Side-chain swaps in a minibinder for an MmcQ/YjbR family protein

The target is an MmcQ/YjbR family DNA-binding protein from Alphaproteobacteria: MQRGFVDIYCRGLLGTARTTPFGDDVVIWTVHGHMFAAYAQDGEGLSLRIADKITAHQLVGQKRAVTSPYLKGTGWVLFPWETAPTELRDWIFKSYRLVLNDGNTGVS

The starting design is an 87-residue minibinder: ESVDAYLDRLLDSPKFKKLKKHGSPKEAAKEVVKQYKKAKNKYIFTVEALDKFFRKWLEKRKKKFPKEFLKELEKEWEKLIEELEKQ

In silico complex, binder last:
């Protein structure tokens, strides 16, 4: 349910691609080749990039997300699948926009 | 093409099928580990995530792999994990 919702929403965003580098076990959504969302089929939720460390820290402190167990680097948090779909969609879009804008800096 | 699909095709090719069983199982093991190292460099996976992906891949396949290949694979994998954990 949640994974299907994520895939439908991400597919509707311009310039995105769904990739499965380890078969169907891990899904990575990219925009212009830059990763903005990822999940494992047997995982606990959706990993998304957050704009700044203060916001990421607040989400973890509020127990709305956890530091991503899968992706290293500043600002990657995992939202549990129990997250309300509308809230998850809003965070997906923010991650998409952040990564799309950062793609002009050459960070991959 | 996923790493899983690529490795299945490569390990079943005449070259690596022979290396896995009768040639150099170490060379075949190094190629598997090389593909996971490439995937980590392309994506910013944690070492823990990479290990999980490899173990899941191996668990699905280990019953049909020769024991010498499995032994070399474990050795090469532990070398990679130790290298990455020092970073």
């Amino acid at each position: 349910m949640q994974r299907g919702f994520v895939d439908i929403y991400c597919r509707g965003l311009l310039g995105t691609a769904r990739t499965t580098p380890f078969g169907d076990d891990v899904v990575i959504w990219t925009v212009h080749g830059h990763m903005f969302a990822a999940y494992a089929q047997d995982g606990e939720g959706l990993s998304l990039r957050i704009a700044d460390k203060i916001t990421a820290h607040q989400l973890v402190g509020q127990k709305r997300a956890v530091t991503s167990p899968y992706l290293k680097g500043t600002g990657w948090v995992l939202f549990p699948w129990e997250t309300a779909p509308t809230e998850l969609r809003d965070w997906i879009f923010k991650s998409y926009r952040l990564v799309l804008n950062d793609g002009n800096t050459g960070v991959s | 093409e996923s790493v899983d699909a690529y490795l299945d095709r490569l390990l079943d090719s005449p070259k690596f099928k022979k290396l896995k069983k009768h040639g150099s199982p170490k060379e075949a093991a190094k190629e598997v580990v090389k593909q996971y190292k490439k995937a980590k460099n392309k994506y910013i996976f944690t070492v823990e995530a990479l290990d999980k992906f490899f173990r899941k891949w191996l668990e699905k396949r280990k019953k049909k792999f020769p024991k010498e290949f499995l032994k070399e694979l474990e050795k090469e994998w532990e070398k990679l994990i130790e290298e990455l954990e020092k970073q």

Every structure and binding effect described here is computed, not measured.

The binder sits mainly against two target loops. Its Val3, Tyr36, Ala39, Phe45 and Phe53 gather around the target's Phe22, while its loop from Ile44 to Thr46 runs along target residues Pro69 to Lys72. Lysines on the binder's fourth helix pair with the target's Asp25 and Asp42. Each variant is made from the best design so far, called the working design, and compared with it. Residues are the binder's unless assigned to the target.

Before tyrosine in place of Lys40 and isoleucine in place of Thr46 go on the order sheet, do they hurt binding?

Result: Yes, predicted binding suffers. Lys40 has no steady contact, but Thr46 hydrogen-bonds to the target's backbone at Pro69 and Tyr70. The variant cannot be placed reliably on the target, so its contacts are unknown.

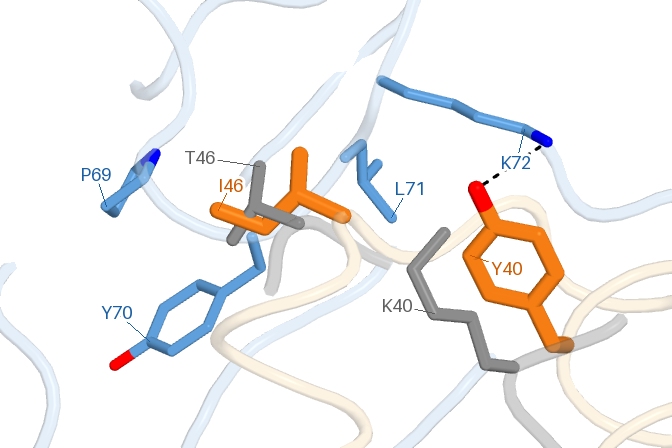
Isoleucine in place of Thr46 and tyrosine in place of Lys40, with old side chains gray, new ones orange and target residues Pro69 to Lys72 blue. The close-ups each come from a single predicted structure, whose polar contacts are dashed; the text counts only contacts that most of the models share.

Is there any binding benefit from glutamate in place of Ile44 and methionine in place of Phe53?

Result: No predicted benefit, and no harm. Glu44 loses isoleucine's contact with the target's Trp76 but keeps the backbone hydrogen bond to its Lys72. Met53, also hydrophobic, still covers the target's Phe22 and Val26. Neither swap is kept.

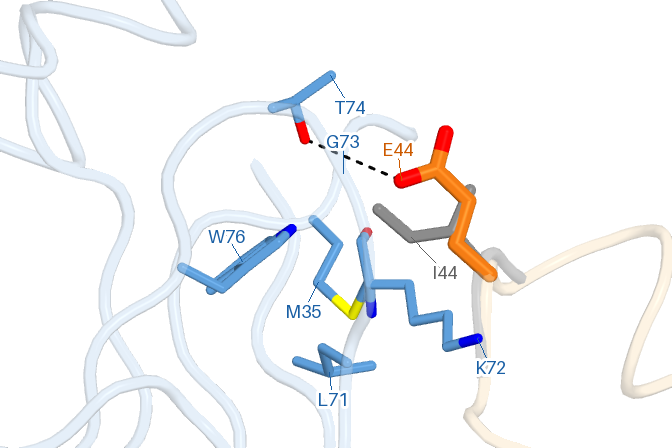
Glutamate in place of Ile44, with the target's Met35, Leu71, Lys72 and Trp76.

What is the net effect of isoleucine in place of Thr46 and tyrosine in place of Phe53?

Result: A large net loss in predicted binding. No dependable bound structure emerges. One swap removes a hydroxyl beside the target's backbone and the other adds one at a hydrophobic contact, so either could contribute.

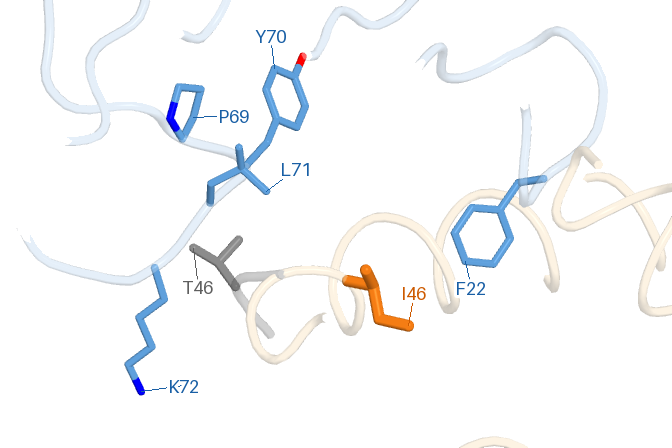
Isoleucine in place of Thr46, overlaid on the earlier design's pose, with the target's Phe22 and Pro69 to Lys72.

A quick check on glycine in place of Lys21 and phenylalanine in place of Tyr36: gain, loss or wash?

Result: A large predicted gain, and both swaps enter the working design. Position 21 has no steady target contact before or after, and Phe36 rests against the target's Phe22 as tyrosine does. Elsewhere, Lys52 gains a hydrogen bond to the target's Tyr70. Glycine may ease its loop, or a less polar ring may suit the hydrophobic cluster, but the contacts do not settle which.

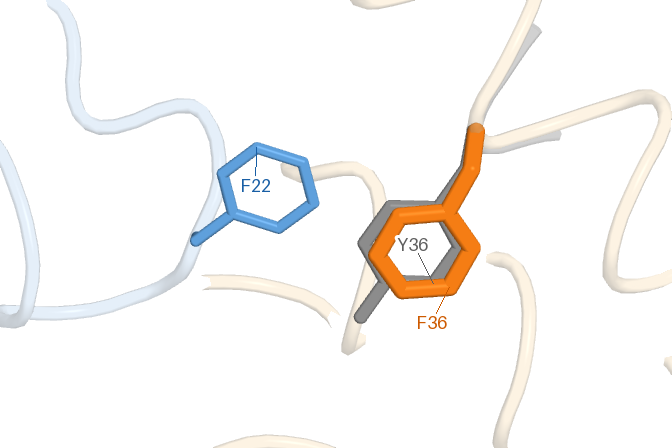
Phenylalanine in place of Tyr36, with the target's Phe22.

Do leucine in place of Ile44 and isoleucine in place of Thr46 make this a better binder?

Result: No, it is predicted to be much worse. In the working design, Ile44 lies against the target's Met35, Leu71 and Trp76, whereas the variant has no trustworthy placement. Leucine is a mild change, so suspicion falls on Ile46.

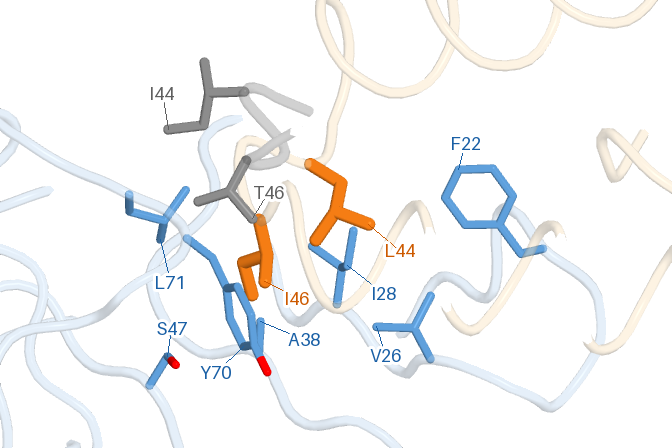
Leucine in place of Ile44 and isoleucine in place of Thr46, with the target's Phe22, Ile28, Tyr70 and Leu71.

Would ordering glutamate in place of Tyr43 and methionine in place of Lys52 cost any binding?

Result: Yes, modelled binding suffers. Tyr43 spans the target's Pro21, Ile28 and Met35, a nonpolar patch where glutamate only grazes the methionine. Met52 touches the target's Tyr70 but gives up lysine's hydrogen bond to it and the salt bridge to the target's Asp42. Either loss could matter.

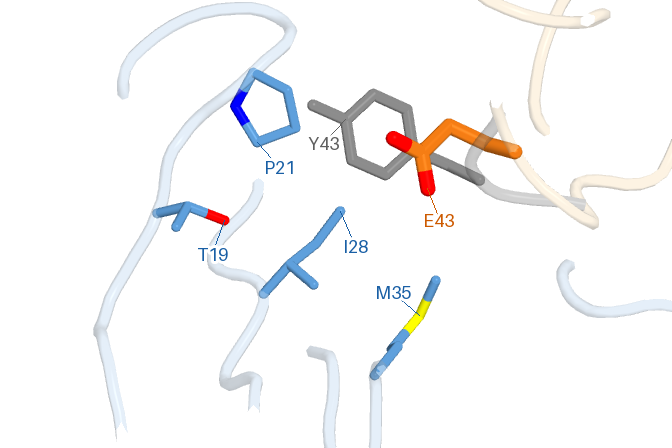
Glutamate in place of Tyr43, with the target's Thr19, Pro21, Ile28 and Met35.

Does any benefit come from threonine in place of Asp4 and isoleucine in place of Thr46?

Result: None, the pair is a serious predicted liability. In the working design, Asp4 touches the target's Phe22 and hydrogen-bonds to its Gly23 backbone. Both swaps thus alter hydrogen-bonding residues, and how the variant sits is uncertain.

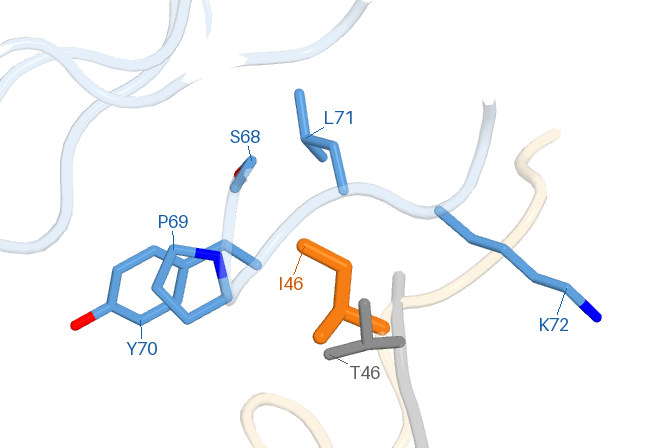
Isoleucine in place of Thr46, overlaid on the earlier design's pose, with target residues Ser68 to Lys72.

What happens overall with isoleucine in place of Thr46 and arginine in place of Lys60?

Result: A large net loss in computed binding. There is no reliable complex to inspect. Arginine keeps the positive charge that pairs with the target's Asp25, making Ile46 the likelier cause.

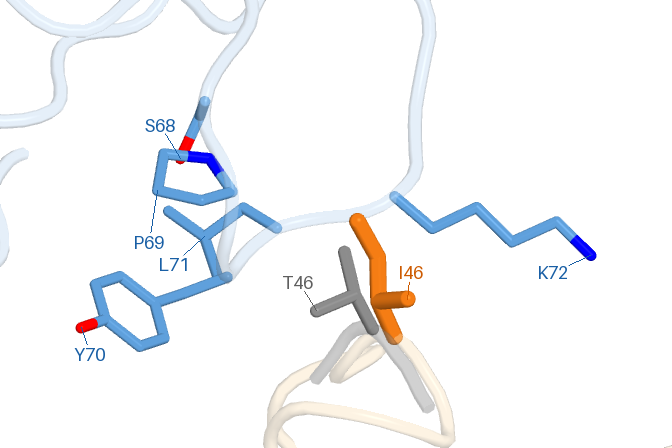
Isoleucine in place of Thr46, with target residues Ser68 to Lys72.

Tryptophan in place of Phe36 and tyrosine in place of Ile44: gain, loss or wash?

Result: A large predicted loss. Trp36 still meets the target's Phe22, but Val3 and Asp4 no longer do, perhaps because the bigger ring crowds the site. Tyr44 keeps only its backbone hydrogen bond. The same is true of Glu44 in the earlier neutral variant, so that lost packing seems an incomplete explanation.

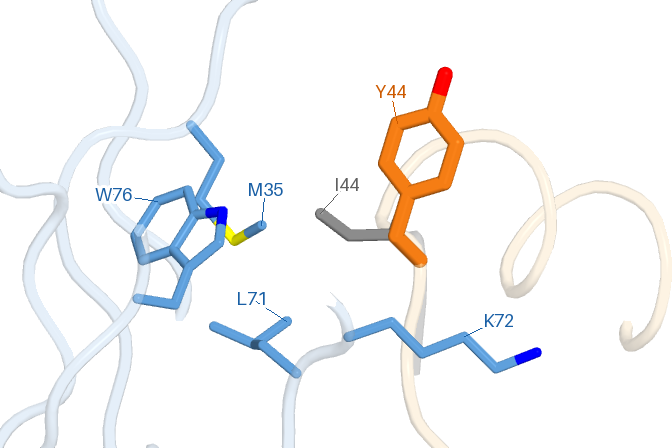
Tyrosine in place of Ile44, with the target's Met35, Leu71, Lys72 and Trp76.

Is the binder better with leucine in place of Asp4 and glutamate in place of Thr46?

Result: No, it is expected to bind far worse. Its position on the target is unresolved. Leucine's side chain cannot hydrogen-bond to the target's Gly23, and glutamate may be too long and charged for threonine's niche.

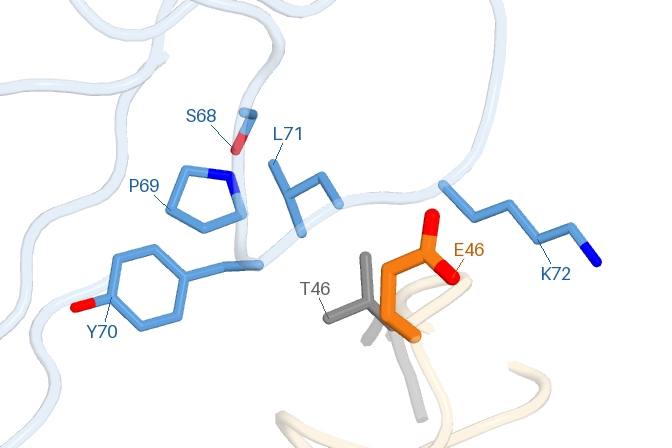
Glutamate in place of Thr46, with target residues Ser68 to Lys72.

Before arginine in place of Phe45 and histidine in place of Lys60 are ordered, do they harm binding?

Result: Yes, predicted binding suffers badly. No convincing bound arrangement appears. Phe45 nestles among the target's Phe22, Ile28 and Leu71, where a charge is probably costly. Histidine, mostly neutral, may also weaken the pairing with the target's Asp25.

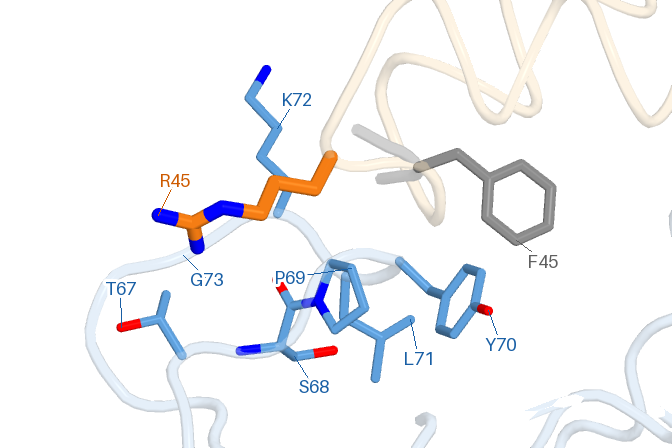
Arginine in place of Phe45, with target residues Thr67 to Gly73.

Is anything gained from glycine in place of Ile44 and isoleucine in place of Thr46?

Result: Nothing, they are a major predicted liability. Both positions keep their backbone-to-backbone hydrogen bonds, but Gly44 loses its packing. Ile46 still lies along the target loop but, lacking a hydroxyl, loses the bond to the target's Pro69. Lys52 also loses its bond to the target's Tyr70.

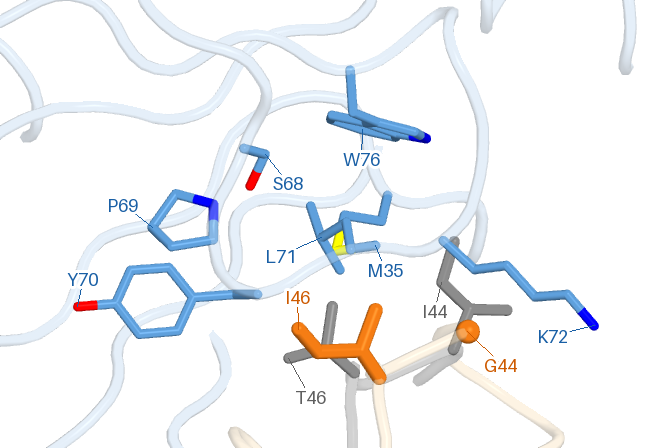
Glycine in place of Ile44 and isoleucine in place of Thr46, with the target's Met35, Ser68 to Lys72 and Trp76.

What is the net effect of isoleucine in place of Ala39 and valine in place of Tyr43?

Result: A large net loss in modelled binding. The variant's fit cannot be established. Isoleucine may crowd the target's Phe22, which alanine already touches, and valine is probably too short to cover tyrosine's patch.

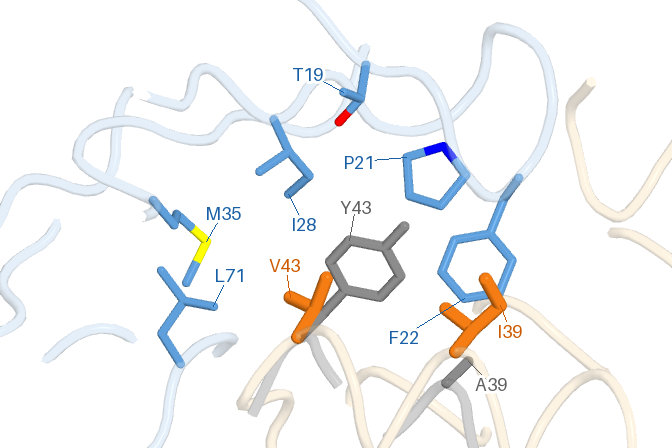
Isoleucine in place of Ala39 and valine in place of Tyr43, with the target's Pro21, Phe22, Ile28 and Met35.

A quick check on methionine in place of Val3 and leucine in place of Ala49: gain, loss or wash?

Result: A large computed loss. Val3 sits against the target's Pro21 and Phe22, and Ala49 against its Tyr70. Longer side chains may not fit, though there is no dependable structure to confirm it.

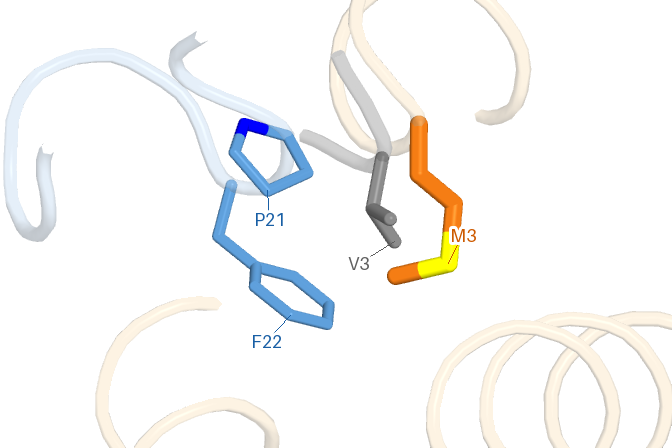
Methionine in place of Val3, with the target's Pro21 and Phe22.

Do asparagine in place of Ala39 and glycine in place of Ile44 make this a better binder?

Result: Yes, they are predicted to, and both join the working design. Asn39 keeps alanine's contact with the target's Phe22, reaches its Pro21 and hydrogen-bonds to that proline's backbone. Gly44 retains just the backbone bond to the target's Lys72. Phe45 and Phe53 gain contact with the target's Tyr70, and Leu50 meets its Phe22 as Val3 and Asp4 leave that ring. Asparagine's new bond plausibly helps, but neither swap is tested alone.

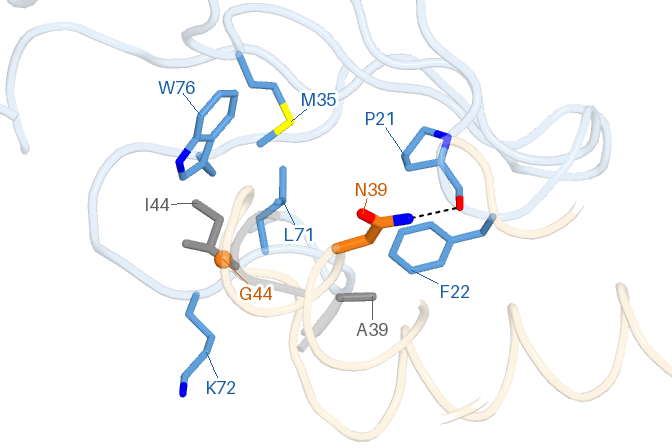
Asparagine in place of Ala39 and glycine in place of Ile44, with the target's Pro21, Phe22, Lys72 and Trp76.

Before lysine in place of Phe45 and serine in place of Thr46 go on the order sheet, do they hurt binding?

Result: Yes, predicted binding falls sharply. The variant has no reliable placement. Serine keeps a hydroxyl, so the charge in Phe45's hydrophobic site is the stronger suspect, although threonine's methyl group may count too.

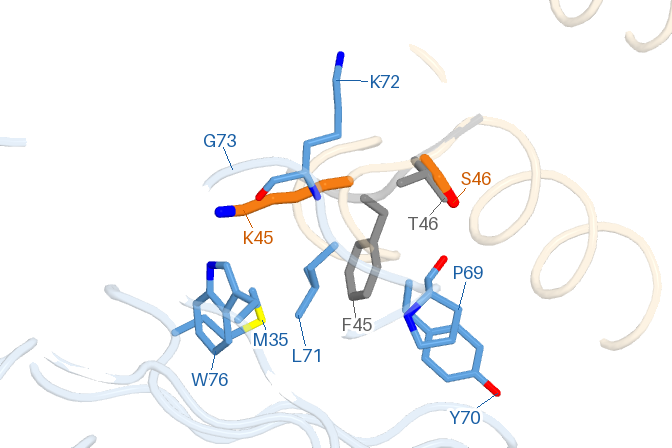
Lysine in place of Phe45 and serine in place of Thr46, overlaid on the earlier design's pose, with the target's Met35, Pro69 to Gly73 and Trp76.

The best design overall carries Gly21, Phe36, Asn39 and Gly44, and is predicted to bind far better than the start, with a confidently modelled interface: ESVDAYLDRLLDSPKFKKLKGHGSPKEAAKEVVKQFKKNKNKYGFTVEALDKFFRKWLEKRKKKFPKEFLKELEKEWEKLIEELEKQ

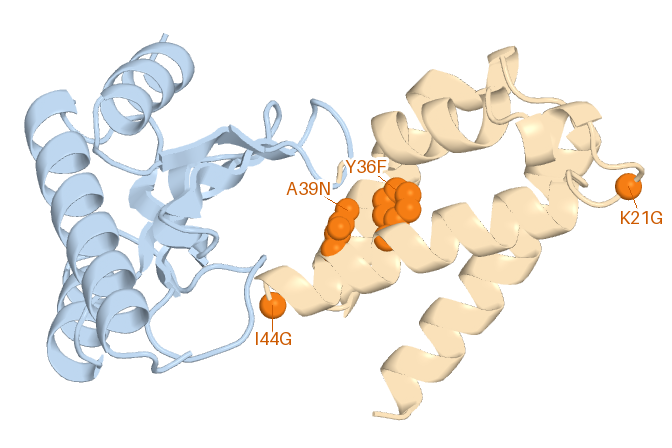
The whole final complex, with the target pale blue, the binder pale orange and side chains that differ from the start as orange spheres.

The predictions favor a hydrophobic cluster around the target's Phe22, with phenylalanine at binder positions 36, 45 and 53, though methionine appears tolerated at 53. They also favor Tyr43 across the neighboring nonpolar patch, compact hydrogen-bonding side chains facing the target's backbone (Asn39 and Thr46), and lysines near its Asp25 and Asp42. Position 44 seems to need its backbone bond more than a side chain, and Gly21 comes along without a steady target contact.

Because the swaps come in pairs, individual blame is an inference. The predictions most consistently disfavor replacing Thr46, and they also argue against positive charge at 45, a short or acidic residue at 43, and added hydrophobic bulk at 3, 36, 39 or 49.